# Recognition of a Streptomyces M10 Peptidase by a Minibinder

A glutamate set among histidines, the signature of a zinc protease, marked the binding site on the target, a peptidase M10 metallopeptidase domain-containing protein from Streptomyces. All structures and changes in binding described here were computed, and none was measured.

Target sequence: MIVTMTALGAGIGHAQRPSAAAPAAPCADPADRETRGRSSVDGKELLWEDDSKYNDALRWAVGKWYQKSGALSRVRIAPDNASSVNDLEWRDEASTRNHLGRWAPHPGVDHIYFNTRRLDKAPFNTRDAWRSTAVHELGHALGLCHKSDRILSIMWRLQPAQHPLQSPTEIDKANYRKLWG

Starting 63-residue binder: MIIITLELPAKDADNEKLNEKFEKAAEKVKEALEKNGYKVVMQGAADPLGDDDPVTFRAIIII

Computed backbone of the complex, before any changes:
């Protein structure tokens, strides 16, 4: 176990409200790609099936990333039905790694996993943390990459346990628009 | 702002017993700081880090 202590000056760094047309922001890691090809979207639809116990969180995330009109209307996100083949499955896993969730491509159907080992224990055993995790992972399913913690974004690599973001920000909407129109 | 980072090396990341000790240590760090009047924001990784990256908890102390 390694313990490192760092003291920094005062200030919680996040972007103040951007101007009315926020520009798209780059990936935190310049080696990453923010692309349609790293997504679960097919034909501007993302059809999902639910195999997770975090039902409030995943439905919250769908509602936050898809509205019939406005900025987040380019990719329809909807549950599959008897006559459709889903693009995404919400699932649970238990992993000793400290990730809260993950989006993972698979042949056929991609997965979003909730990590029960982290999400069912303090400090992330809250509705808000589960919702934030679901919104973040669905962002990956839409092709978004991680963003610097100096940028106000749902796509941070590190999620705060207290008062996490639970919705796409204006910058996240700009990144989405760059990908989907 | 003060940042305390706790890391479990990547080589130990799949060891259940070491992970339990790591989790308890992180919780005790948070508890000790709160008992001394600090406001603490805990952070964890949203997604898997790379295979060589440690398991990480971060405590951000707001002063």
């Amino acid at each position: 176990m390694i313990v490192t202590m760092t003291a920094l000056g005062a200030g919680i760094g996040h972007a103040q409200r951007p101007s009315a047309a926020a520009p798209a922001a780059p990936c935190a890691d310049p080696a990453d790609r923010e692309t349609r090809g790293r997504s679960s979207v097919d034909g501007k639809e993302l059809l999902w099936e639910d195999d997770s116990k975090y039902n409030d969180a995943l439905r919250w995330a769908v509602g936050k990333w898809y509205q019939k009109s406005g900025a987040l209307s380019r990719v329809r996100i909807a549950p599959d039905n008897a006559s459709s083949v889903n693009d995404l499955e919400w699932r649970d896993e238990a992993s000793t790694r400290n990730h809260l969730g993950r989006w993972a491509p698979h042949p056929g159907v991609d997965h979003i996993y909730f990590n029960t080992r982290r999400l069912d224990k303090a400090p992330f055993n809250t509705r808000d943390a589960w919702r934030s995790t679901a919104v973040h992972e669905l962002g990956h399913a839409l092709g978004l990459c991680h963003k610097s913690d100096r940028i106000l974004s749902i796509m941070w690599r590190l999620q705060p346990a207290q008062h996490p973001l639970q919705s796409p920000t204006e910058i996240d909407k700009a990144n989405y628009r760059k990908l989907w129109g | 702002m003060i940042i305390i980072t706790l890391e479990l090396p990547a080589k130990d990341a799949d060891n259940e017993k070491l992970n339990e000790k790591f989790e308890k240590a992180a919780e005790k760090v948070k508890e000790a700081l709160e008992k001394n009047g600090y406001k603490v924001v805990m952070q964890g990784a949203a997604d898997p880090l790379g295979d060589d990256d440690p398991v990480t908890f971060r405590a951000i102390i707001i002063i």

The binder's first strand paired with the target's N-terminal strand, and its second strand ran into a loop that reached target H136, H140 and H146. Substitutions were made only in the binder, and each mutant was compared with the parent sequence, the best design up to that point.

## 1. V41A

In the V41A mutant, predicted recognition of the target was essentially intact. On the second strand, valine had rested against target P160, whereas alanine only grazed target Q162. That packing appeared dispensable, but the parent sequence was kept.

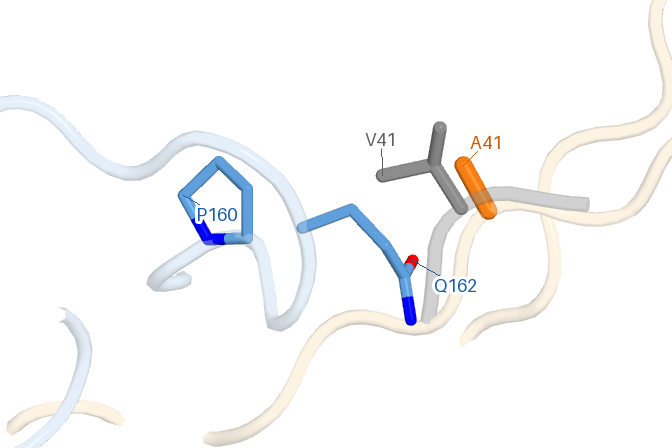
V41A beside target P160 and Q162, with the old side chain gray, the new one orange and target residues blue. Only one of the repeated predictions is pictured each time, with dashes for its possible hydrogen bonds; only those that persist from model to model count as bonds in the text.

## 2. E23Q, A45P, D53E and F57I

Modelling of E23Q, A45P, D53E and F57I gave greatly improved binding. On the second strand, P45 kept the backbone hydrogen bond to target L100 and added packing against L158. The longer loop residue E53 formed a salt bridge with target R157. In the helix, Q23 gave up salt bridges to target R117, R118 and K121 but hydrogen-bonded to N98, while I57 made no lasting contact. Binder R58 also paired with target D149. The credit could not be divided, and all four substitutions entered the parent sequence.

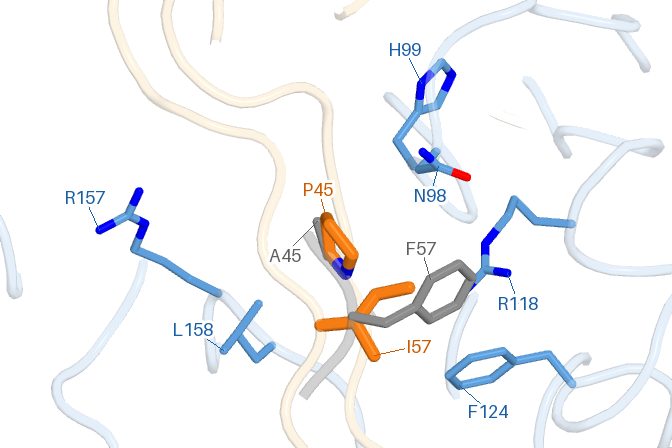
A45P and F57I with target N98, H99, R118, F124, R157 and L158.

## 3. Q23E and G44N

Binding computed for Q23E with G44N was tighter. The restored glutamate regained salt bridges to target R117 and R118. N44 preserved glycine's backbone pairing with target Q159, and its side chain lay against L100 and F124 and hydrogen-bonded to the backbone of N98. Either change could have helped, and both were carried forward.

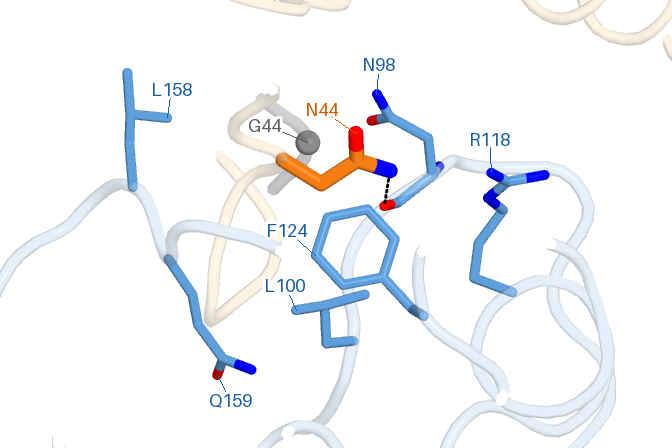
G44N with target N98, L100, R118, F124, L158 and Q159.

## 4. E23R and D51Y

With E23R and D51Y, the binder was predicted to hold the target far more loosely than the parent sequence did. R23 replaced the helix's salt bridges with a positive charge close to target R118 and K121. In the loop, D51 had only brushed target R97, and tyrosine found no steady partner. Repulsion was the likelier cause, though it was not tested separately.

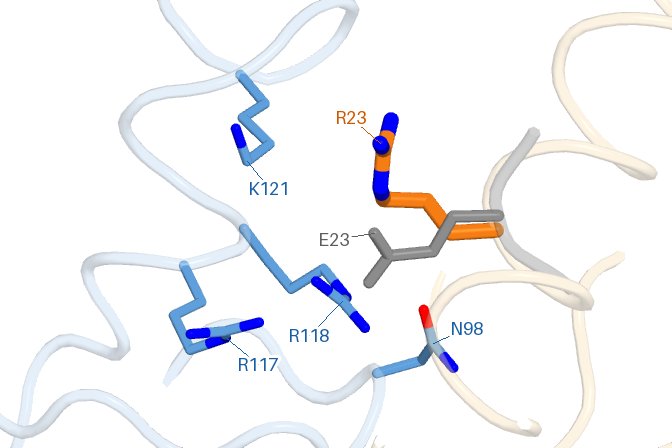
E23R with target N98, R117, R118 and K121.

## 5. A13E, E20S, E23G and D51S

In the mutant carrying A13E, E20S, E23G and D51S, predicted recognition was far poorer, and no reliable complex emerged. Binder A13, E20 and D51 had been marginal to the interface. Glycine at position 23 could not form salt bridges and may have weakened the helix, but the blame could not be assigned.

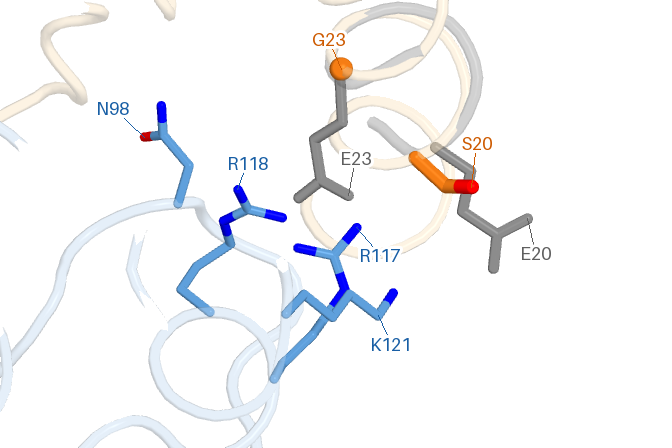
E23G and E20S, laid onto the parent's pose, with target N98, R117, R118 and K121.

## 6. E23D and E53D

The model for E23D with E53D showed severely impaired binding. Both acids kept their charge but were shortened by a methylene group. D23 still paired with target R118 but no longer with R117, and D53 lost target R157. Reach apparently mattered at one or both positions.

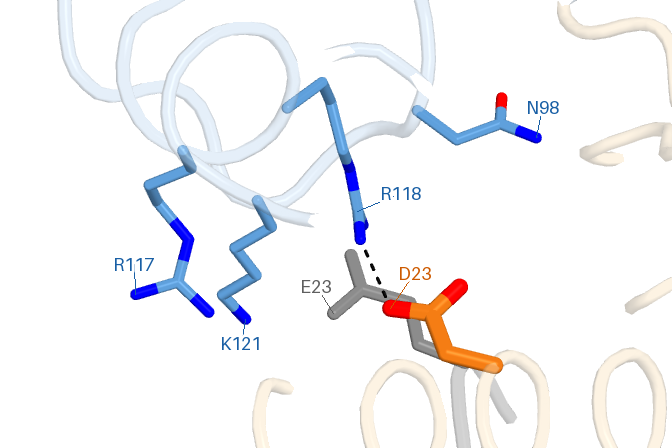
E23D with target N98, R117, R118 and K121.

## 7. P45D

Computed binding was weaker for P45D. In the parent sequence, proline nestled against target N98, H99 and L158. Aspartate retained the H99 contact and the backbone bond to target L100, but probably made a poor replacement for a nonpolar ring beside leucine.

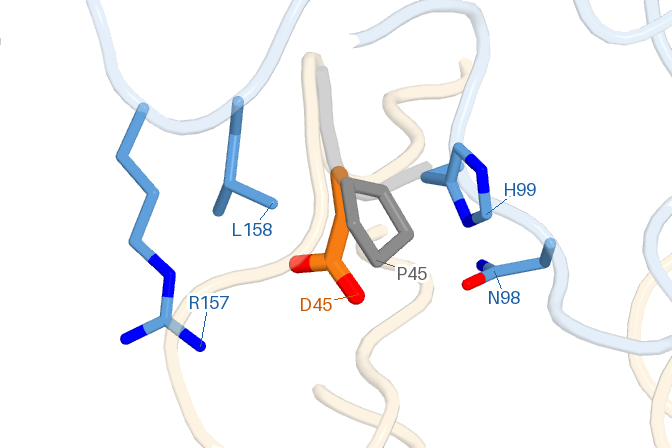
P45D with target N98, H99, R157 and L158.

## 8. P45Q

P45Q yielded a looser predicted binder than the parent sequence. Glutamine kept the backbone bond to target L100 and none of proline's packing. Since a neutral side chain also fell short, the loss of the ring seemed a better explanation for both mutants than charge alone.

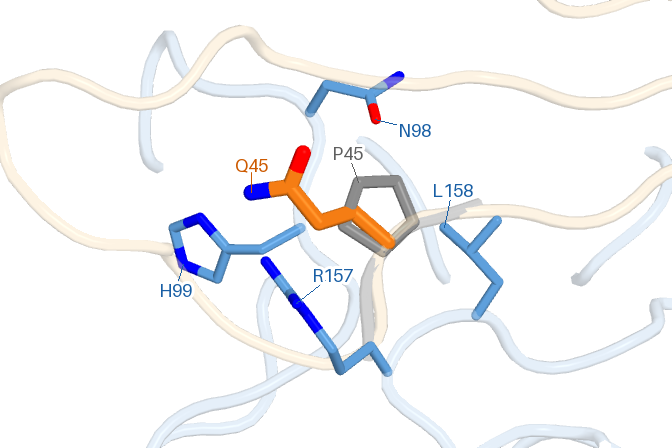
P45Q with target N98, H99, R157 and L158.

## 9. M42Q and I62Y

In the M42Q and I62Y mutant, modelled recognition was about the same. On the second strand, Q42 maintained backbone pairing with target A161, lost a hydrogen bond to Q162 and gained packing against P123 and F124, perhaps an even exchange. Position 62 stayed clear of the target. Neither substitution was retained.

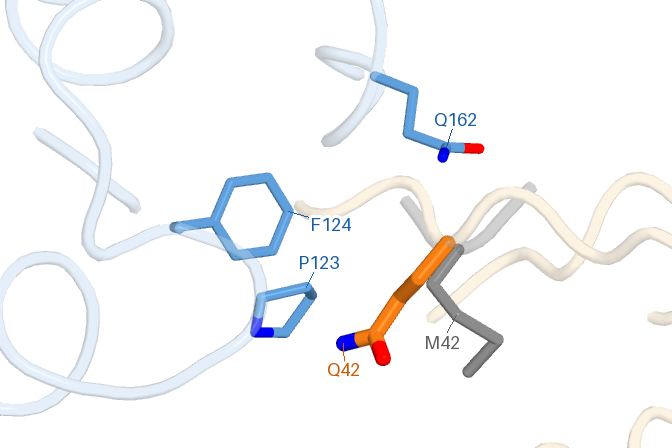
M42Q with target P123, F124 and Q162.

## 10. P45F and E53R

Modelling of P45F with E53R indicated greatly impaired binding, with no dependable placement of the binder. Phenylalanine may have been too large for proline's niche, and arginine put a like charge where glutamate had paired with target R157. Either might have been enough.

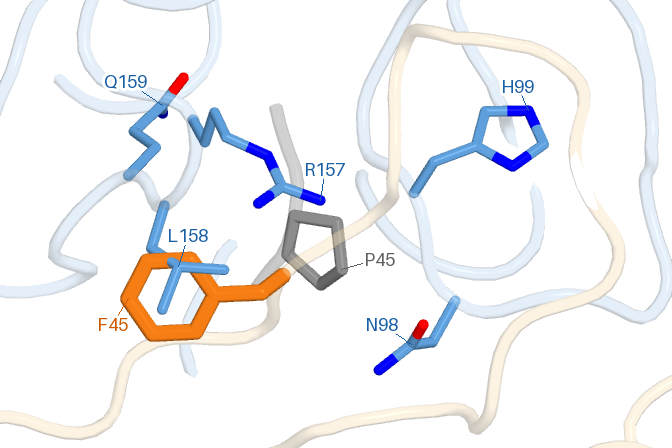
P45F, laid onto the parent's pose, with target N98, H99, R157, L158 and Q159.

## 11. P48S

Binding computed for P48S was much weaker. Serine touched target H99 and R102 as proline had, and even added a backbone hydrogen bond to G101, so the contacts did not explain the loss. Proline may have served to stiffen the loop next to binder D47.

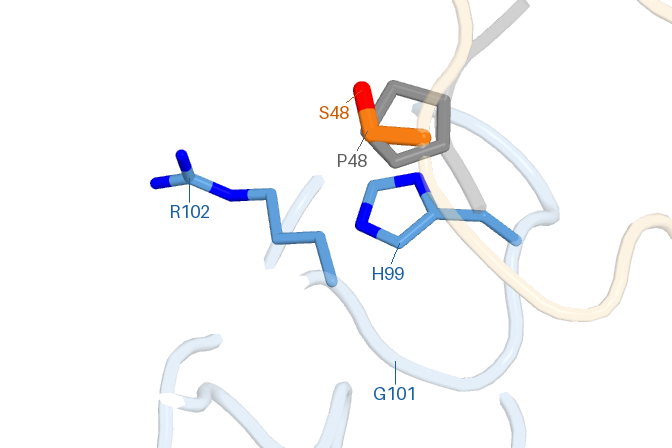
P48S with target H99, G101 and R102.

## 12. A13Y and R58I

A13Y with R58I gave a far looser predicted binder, whose position on the target was uncertain. On the third strand, R58 had paired with target D149 and leaned on L158, and isoleucine could not supply that salt bridge. Tyrosine added bulk to the loop near target R97, which may also have contributed.

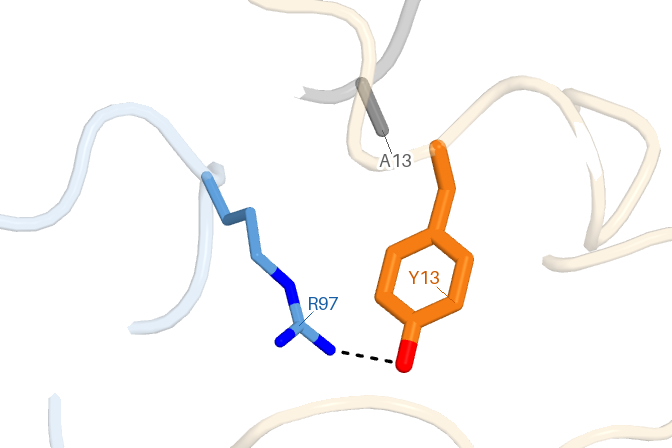
A13Y beside target R97.

## 13. A46L and V55S

In the A46L and V55S mutant, predicted recognition was much poorer. A46 had sat against target H136, its backbone bonded to L100, G101 and R157. Leucine kept these contacts and extended its packing to target T133, R157, L158 and Q159, possibly crowding them. On the third strand, serine lost most of valine's contact with target N98.

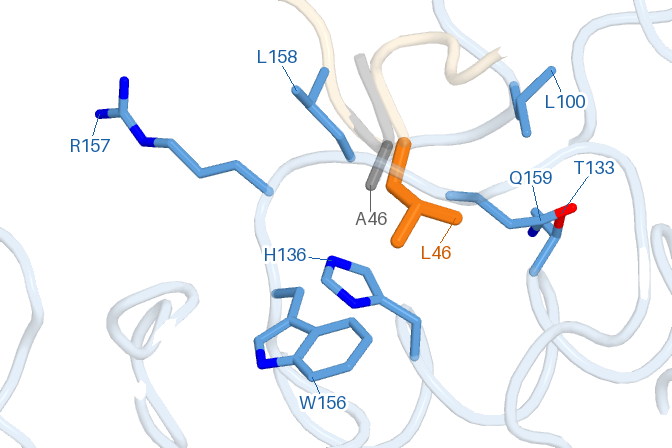
A46L with target L100, T133, H136, W156, R157, L158 and Q159.

## 14. A13F and N44F

The model for A13F with N44F showed severely impaired binding. F13 settled against target R97. F44 lay against target R118 and F124 but lost the L100 packing and the hydrogen bond to N98, and binder T56 also let go of N98. The aromatic contacts apparently did not repay these losses, although neither substitution was isolated.

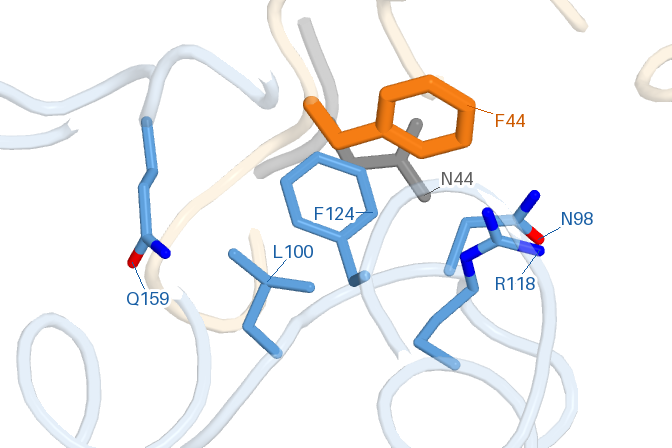
N44F with target N98, L100, R118, F124 and Q159.

## 15. N19S and D47L

Computed binding was far weaker for N19S with D47L, and no credible bound structure was obtained. D47 had hydrogen-bonded to target H136, H140 and H146, despite lying near the like charge of E137. Leucine could make no such bonds, which probably mattered more than shortening helix residue N19 beside target T96.

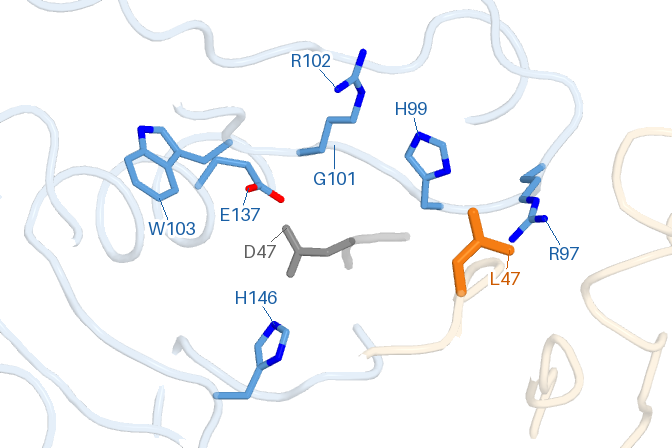
D47L, laid onto the parent's pose, with target R97, H99, G101, R102, W103, E137 and H146.

## 16. A46L

A46L alone produced a far looser predicted binder than the parent sequence, this time without a trustworthy pose. V55S was therefore not needed to explain the earlier loss. Both results suggested that the space beside target H136 suited a methyl group better than a branched chain.

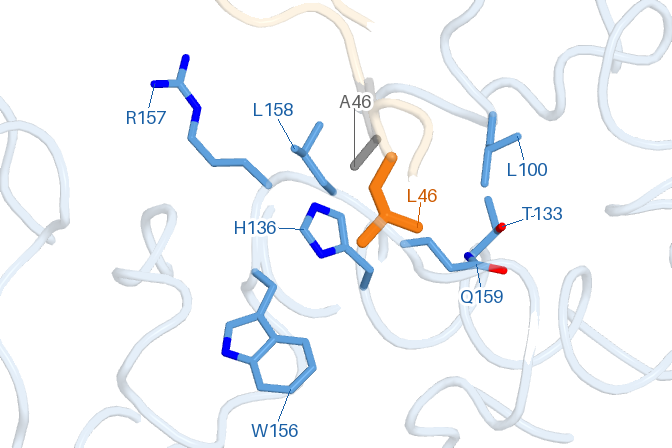
A46L alone with target L100, T133, H136, W156, R157, L158 and Q159.

## 17. E16L

In the E16L mutant, predicted recognition was better. This helix glutamate had lost its original salt bridge to target R117 in an earlier parent and only skimmed T96. Leucine packed against both, presumably using their nonpolar portions. First-strand contacts also appeared, but similar ones had accompanied poorer mutants. The substitution was adopted.

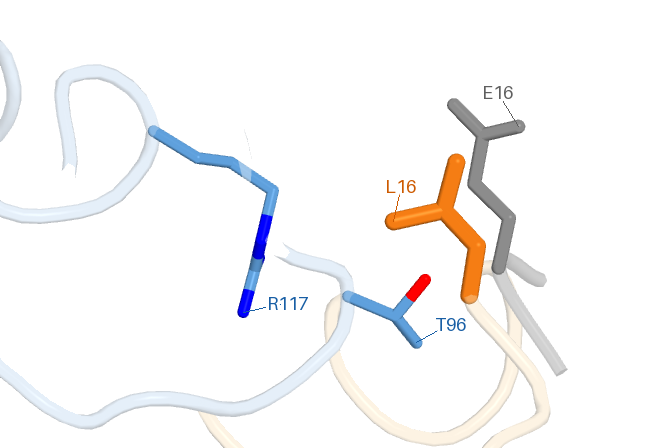
E16L with target T96 and R117.

## The resulting binder and its site

The best design carried E16L, G44N, A45P, D53E and F57I. It had a confidently modelled interface and was predicted to bind far better than the starting design.

Final sequence: MIIITLELPAKDADNLKLNEKFEKAAEKVKEALEKNGYKVVMQNPADPLGDDEPVTIRAIIII

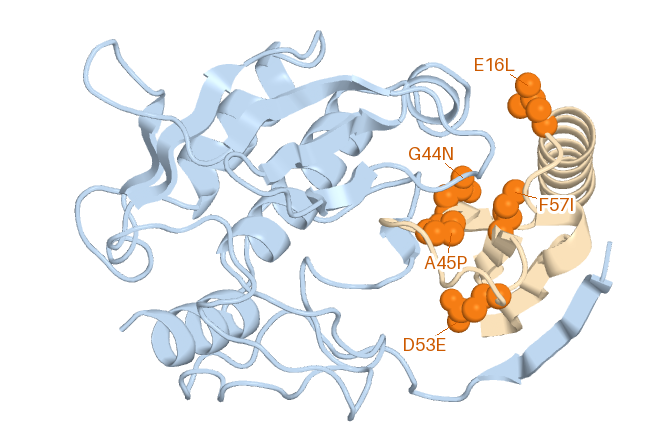
The final complex, with the target pale blue, the binder pale orange and side chains that differ from the start as orange spheres.

The predictions favored backbone pairing along the binder's first and second strands, with a closely fitted segment at positions 44 to 48. Single substitutions supported proline at 45, a small alanine at 46 and proline at 48, as well as leucine at 16 against target T96 and R117.

Evidence from combined substitutions favored asparagine at 44 and aspartate at 47, facing the target's histidines. It also favored glutamate at 23 for target R117 and R118, glutamate at 53 for target R157, and arginine at 58 for target D149. Positions 41, 42 and 62 tolerated the changes tried.

The changes to avoid, on these predictions, were replacing either of the two prolines, adding bulk at 44 or 46, removing the charge at 47 or 58, and shortening or reversing the acids at 23 and 53. Extra contacts did not by themselves bring tighter predicted binding.